Target, a HicB-like antitoxin of toxin-antitoxin system domain-containing protein: MKFKVILEPQPEGGYVAYVPALPGCMSQGETKEEALKNIKEAIELYLEVLEERRMGKTLKKFVKHSDKTQIVEVSL

Starting antibody Fv, with heavy (HC) and light (LC) variable domains: VH: QVQLVQSGAEVKKPGASVKVSCKAFGYTFTESFIHWVRQAPGQGLEWVGWINAQNGMTRYAQKFQGRVTMTRDTSISTAYMELSRLRSDDTAVYYCARIQLFGYPAMDSWGQGTMVTVSS VL: DIQMTQSPSSVSASVGDRVTIACQASQYVDDFLNWYQQRPGKAPQLLIYKASSLQSGVPSRFSGSGSGTDFTLTINSLQPEDFATYYCQQAFGYPYTFGGGTKLEIK

Computed backbone of the complex, before any changes:
Amino acid sequence: MKFKVILEPQPEGGYVAYVPALPGCMSQGETKEEALKNIKEAIELYLEVLEERRMGKTLKKFVKHSDKTQIVEVSL
Amino acid sequence: QVQLVQSGAEVKKPGASVKVSCKAFGYTFTESFIHWVRQAPGQGLEWVGWINAQNGMTRYAQKFQGRVTMTRDTSISTAYMELSRLRSDDTAVYYCARIQLFGYPAMDSWGQGTMVTVSS
Amino acid sequence: DIQMTQSPSSVSASVGDRVTIACQASQYVDDFLNWYQQRPGKAPQLLIYKASSLQSGVPSRFSGSGSGTDFTLTINSLQPEDFATYYCQQAFGYPYTFGGGTKLEIK
């Protein structure tokens, strides 16, 4: 999965990175390399939270449509 | 239904400060950003900045850096924008608008606007 | 800053007409382009997000297209309630920036 990342040099030195497609997904670092490493970790965390939200919404809809169906959680 | 309700109009003198509130209804306030956008009379829209309602992180447009402070109170689902050292060209309607956390970055709900008039 | 240029700045049209509004970004913004409608004396409302996606509740006579730097809003079969000012807005880079607006006047 690929995301466009914007890297902004700061007046005081260092870099801020953010991901336009993922509101609130930001990081910083003293160098470009550090900021990019940190934004990659931030993206991975962001996607984990996003996946948890989709799974929760899907299960909620399913329960609304049937109370005879079992809902099970599967670990990966 | 989502609704953002702003505080009433303000008249200020140059050099003063103004604090506008934006109260959220009909959704989980902490799952959003509150953006502030202003519109001078007869003019277009200008982005001021945002606050992450979940963690209080902020981002301001450079032209407002050092004069604007955005805060929120999660216990009453309310965001605030304070603009200091007011000048006549700060006269505008100030809107709050929501972008959903973990959603596409579009302002999908707007407050009714707060007119701030700066005059001597 | 990414400058957004809208054209035309105003347009007069009749009910039933097709209206096209252009928006050009000074830099690449991918498809992070939103359109808002603002009726006189009212707050803006989201019409189109991600260049071409219709916001919930928006009539299908509205459509958006484009990517990169060149974007278009189209209103098919213009209705009296479409009398408003339209703004494009990029959400790719900070600060977020809006076009200058296009005022749609109905003859």

The site on the target combined helical residues (Y46, V49, L50, R53), strand residues (I6, E8, Y18, M26) and loop residues (K4, P20, A21, P23, G24). Antibody residues carry the prefix HC or LC and are numbered sequentially along each chain. Nothing was measured experimentally; both the structures and the binding effects were computational predictions. Each mutant was compared with the parent sequence, meaning the best design up to that point.

## Mutant 1: LC G93I

LC G93I, in CDR-L3, was strongly favored by the calculation and was carried forward. The starting design could not be placed reliably on the target, whereas the mutant settled with its new isoleucine against target I6. Glycine has no side chain to offer, so a branched aliphatic group probably helped by covering this nonpolar strand residue.

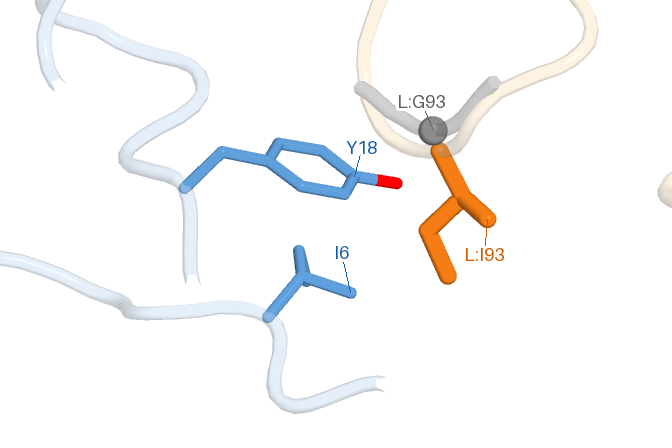
LC G93I beside target I6 and Y18, with the old side chain in gray, the new one in orange and target residues in blue. Throughout, dashed lines are the polar contacts of just the one model drawn; only those that persist from model to model count as bonds in the text.

## Mutant 2: LC Y94L

Predicted affinity decreased sharply with the neighboring change LC Y94L, which was discarded. The tyrosine had lain against target Y18 and formed a backbone hydrogen bond with it. With leucine, the arrangement of the whole complex became uncertain. This suggested that the position needed a broad aromatic ring and that hydrophobicity alone was insufficient.

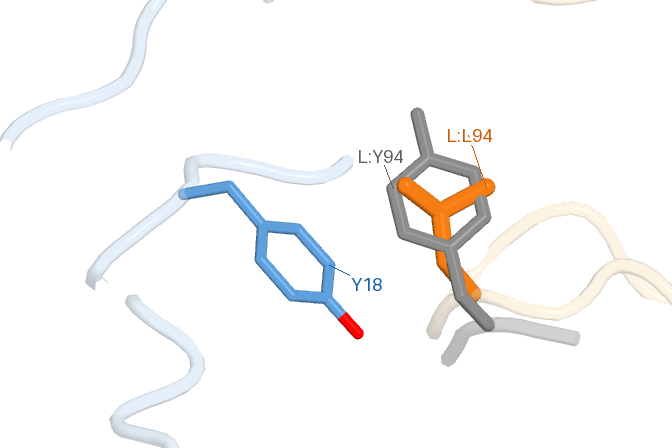
LC Y94L laid onto the pose of the parent sequence, with target Y18.

## Mutant 3: HC Y104P

The CDR-H3 mutant HC Y104P was expected to be a stronger binder and became the parent sequence. Tyrosine and proline each only grazed target P23, and the adjacent HC P105 lost its contact with that residue, so the contacts did not explain the gain. Proline restricts the backbone and may have steadied a useful loop conformation.

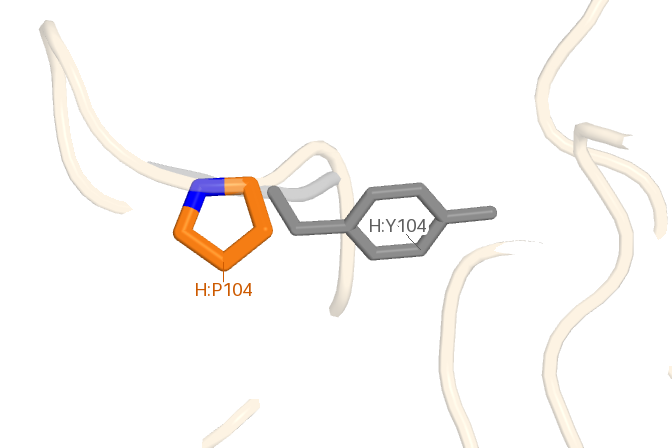
HC Y104P, with no target residue near enough to be drawn.

## Mutant 4: HC F102Y

HC F102Y, also in CDR-H3, left predicted affinity essentially unchanged, and phenylalanine was retained. Both rings rested on the helical surface formed by target Y46, V49, L50 and R53, although the mutant lacked the backbone hydrogen bond to Y46. The shared aromatic surface appeared to matter more than that bond or the added hydroxyl.

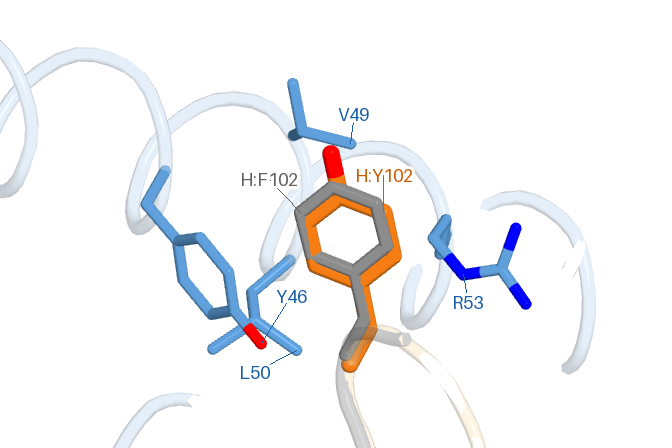
HC F102Y with target Y46, V49, L50 and R53.

## Mutant 5: HC R59Y

The calculation disfavored HC R59Y in CDR-H2, so arginine stayed. Its salt bridge with target E8 had been replaced in the mutant by a neutral hydrogen bond and some packing, probably a poorer match for a carboxylate. Elsewhere, HC E31 lost its salt bridge with target R53 and HC F102 lost contact with target L50, which may have added to the cost.

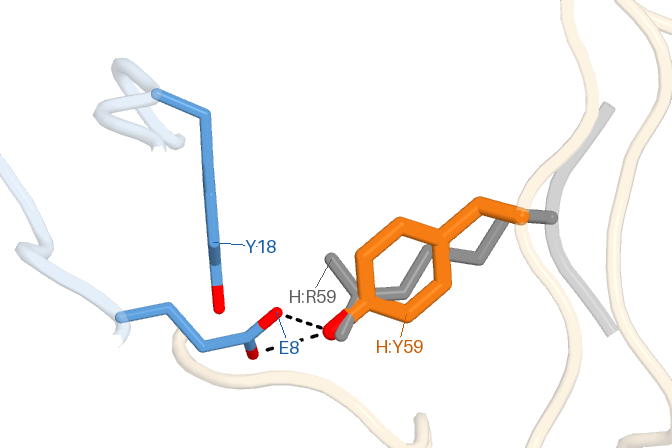
HC R59Y near target E8 and Y18.

## Mutant 6: HC F33L

With HC F33L in CDR-H1, predicted affinity increased, and the change entered the parent sequence. Leucine met target P23 and G24 just as phenylalanine had, so no new contact accounted for the improvement. A smaller, more adaptable nonpolar side chain may simply have fitted this proline-glycine loop more comfortably.

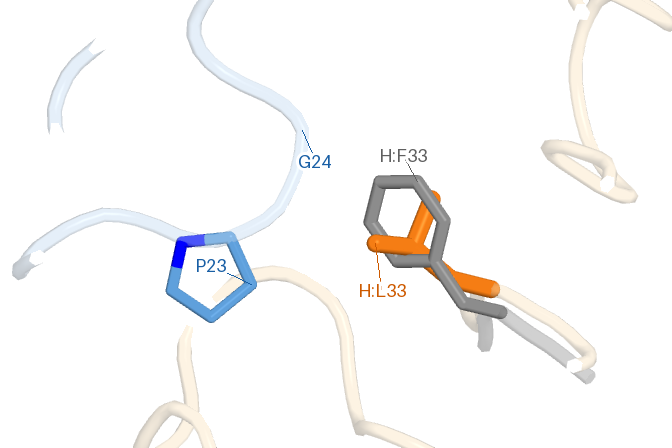
HC F33L beside target P23 and G24.

## Mutant 7: HC A53P

HC A53P, in CDR-H2, was expected to give a weaker binder and was not kept. Neither alanine nor proline touched the target consistently, leaving the result without a direct explanation at the interface. The proline ring may have imposed a backbone geometry that did not suit this loop.

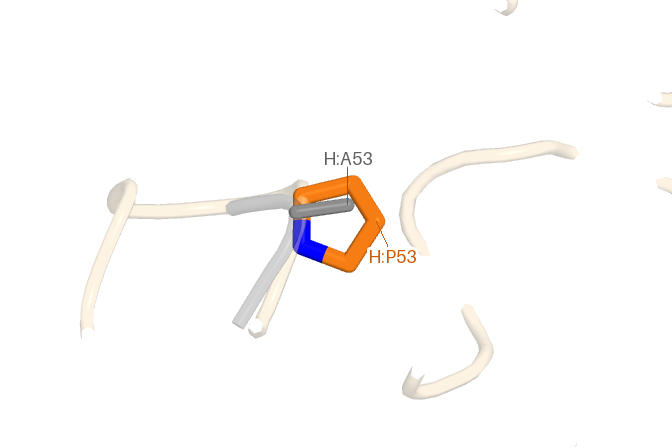
HC A53P, with no target residue within drawing range.

## Mutant 8: LC I93G

LC I93G, which restored the starting residue in CDR-L3, was heavily disfavored by the calculation. The contact with target I6 disappeared, and glycine merely brushed target Y18. LC F92 gained a backbone hydrogen bond to Y18, while HC L33 parted from target G24. Isoleucine was kept, and its cover over I6 appeared to remain important after the HC changes.

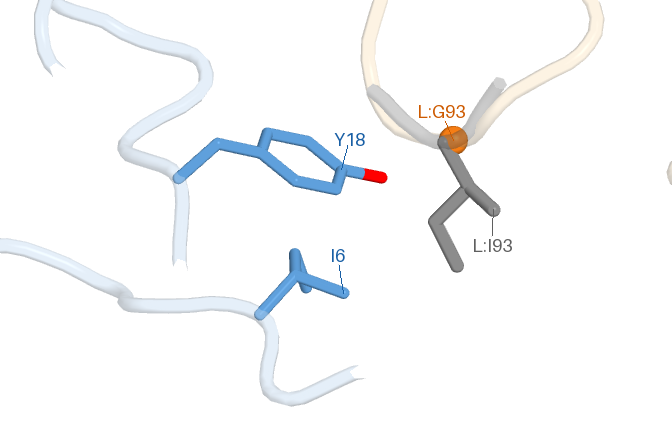
LC I93G with target I6 and Y18.

## Mutant 9: LC F32I

The calculation was largely indifferent to LC F32I in CDR-L1, and the parent sequence stood. Phenylalanine had spanned target P20 and A21, whereas isoleucine reached only A21. LC Y28 gained a hydrogen bond to target K4, but HC L33 drew away from target P23 and G24. The gain and the losses may have roughly cancelled.

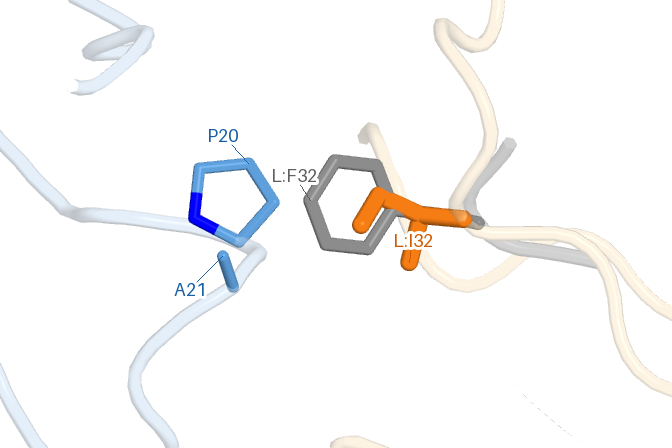
LC F32I beside target P20 and A21.

## Mutant 10: HC P104G

Predicted affinity decreased with HC P104G, and proline remained in CDR-H3. Both residues made only glancing contact with target P23, so the contacts offered no explanation. Proline had now been preferred to both a large aromatic residue and the most flexible one, consistent with a role in restraining the loop.

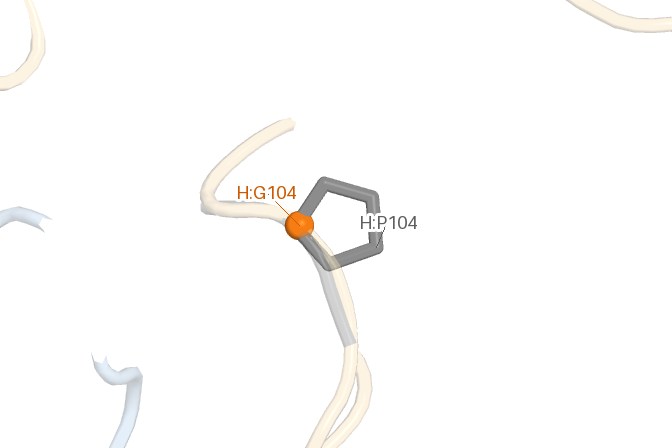
HC P104G, with no target residue close enough to appear.

## Mutant 11: HC G103W

The adjacent change HC G103W was disfavored by the calculation and set aside. Despite its bulk, tryptophan only skimmed target A21 and P23, as glycine had. HC M57 gained contact with target M26, and HC P105 with target P23, so the contacts did not account for the decline. CDR-H3 may have needed the small size or unusual backbone angles of glycine here.

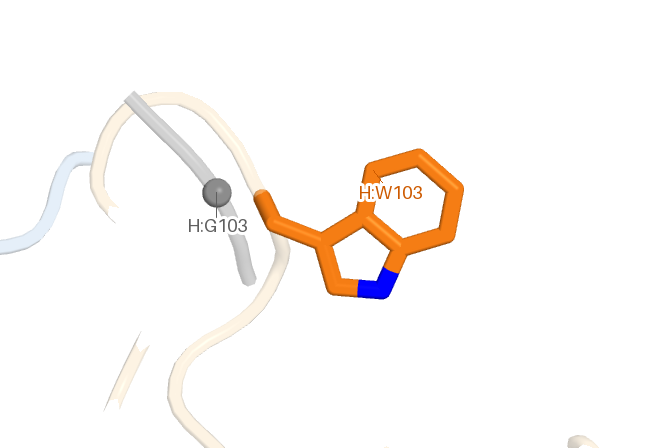
HC G103W, shown without target residues because none lay close enough.

## Mutant 12: LC D30N

LC D30N, in CDR-L1, produced a large decrease in predicted affinity and was dropped. Aspartate had sat against target K4 and formed a salt bridge with it; with asparagine, no dependable binding geometry emerged. Because the two side chains are nearly alike in size and shape, loss of the negative charge was the likeliest cause.

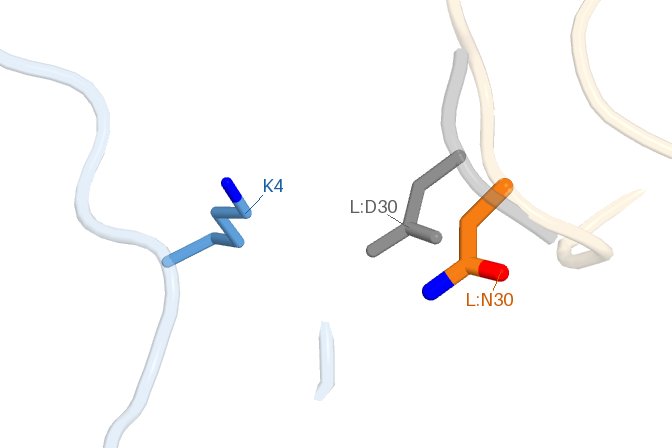
LC D30N with target K4.

## Mutant 13: HC F102P

A weaker binder was expected from HC F102P in CDR-H3, and phenylalanine again stayed. Proline still touched target Y46 and L50 but lost V49, R53 and the backbone hydrogen bond to Y46. New contacts from HC W50, HC M57 and HC L101 to target G24, M26 and P23, respectively, did not compensate. Since tyrosine had lost the same bond without clear penalty, reduced coverage of the helix or an altered loop backbone was the more plausible cause.

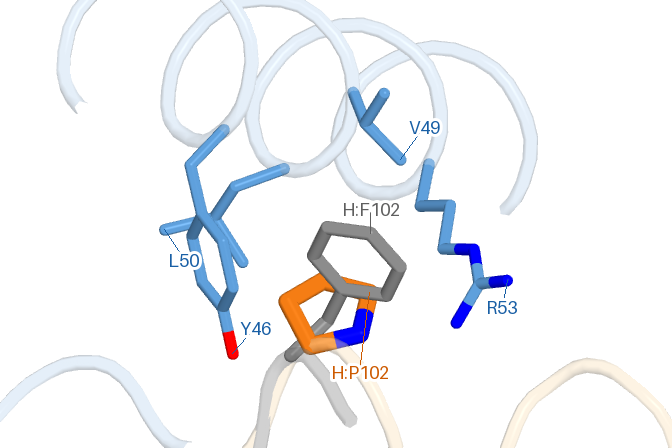
HC F102P beside target Y46, V49, L50 and R53.

## Mutant 14: LC F92R

The CDR-L3 mutant LC F92R was expected to be a much weaker binder and was not adopted. Phenylalanine had bridged target K4, I6 and P20, of which arginine kept only P20. LC Y28 and LC D30 also lost their packing against K4, although HC M57 and HC P105 gained contact with target M26 and P23, respectively. A positive charge was probably ill suited to a position between a lysine and nonpolar residues.

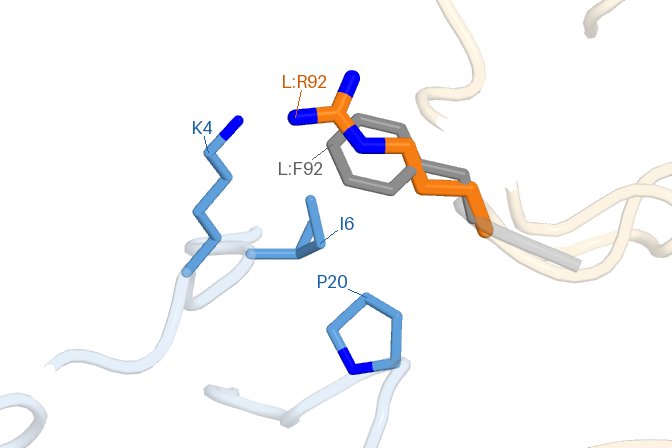
LC F92R among target K4, I6 and P20.

## Mutant 15: HC W50E

Predicted affinity stayed about level with HC W50E in CDR-H2, and the parent sequence was kept. Tryptophan had leaned on target M26, whereas glutamate found no lasting partner on the target, and HC L33 lost touch with target G24. Tolerance of so drastic a change suggested that the M26 contact contributed little.

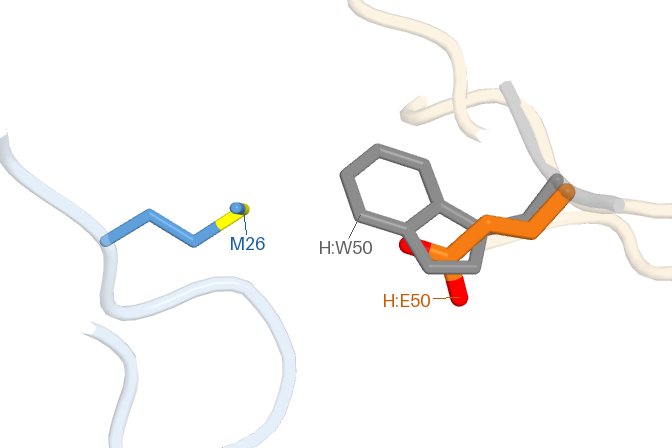
HC W50E near target M26.

## The resulting interface

The best design of the series carried LC G93I, HC Y104P and HC F33L, and its predicted affinity was far higher than that of the starting design. The complex was modelled with confidence.

Final sequence: VH: QVQLVQSGAEVKKPGASVKVSCKAFGYTFTESLIHWVRQAPGQGLEWVGWINAQNGMTRYAQKFQGRVTMTRDTSISTAYMELSRLRSDDTAVYYCARIQLFGPPAMDSWGQGTMVTVSS VL: DIQMTQSPSSVSASVGDRVTIACQASQYVDDFLNWYQQRPGKAPQLLIYKASSLQSGVPSRFSGSGSGTDFTLTINSLQPEDFATYYCQQAFIYPYTFGGGTKLEIK

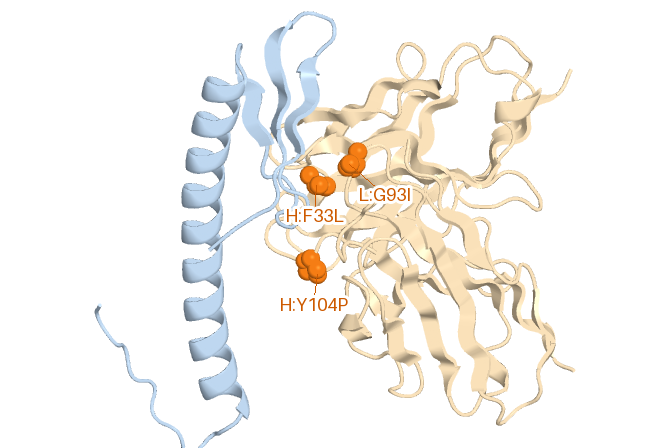
The whole final complex, with the target in pale blue, the antibody in pale orange and side chains that differ from the start as orange spheres.

The predictions depended most on the LC residues facing target K4, I6, Y18 and P20. They favored a negative charge at LC D30 opposite K4, a nonpolar ring at LC F92 across K4, I6 and P20, a branched aliphatic side chain at LC I93 against I6, and an aromatic ring at LC Y94 against Y18. The costliest changes tested were, respectively, a neutral amide, a positive charge, glycine and leucine at those positions.

On the HC side, the predictions favored an aromatic residue at HC 102 over the target helix, arginine at HC 59 opposite target E8, and leucine over phenylalanine at HC 33 beside target P23 and G24. They also preferred glycine at HC 103 and proline at HC 104, probably for loop shape, and argued against tryptophan at HC 103 or proline at HC 53 or HC 102.

The contacts of HC E31, HC I99 and LC Y28 with target R53, P23 and K4, respectively, were not tested directly, while LC F32 and HC W50 each tolerated the replacement tried. Overall, the predictions favored a binder that covered the nonpolar strand, loop and helix surfaces with well-fitted side chains and met target K4 and E8 with opposite charges.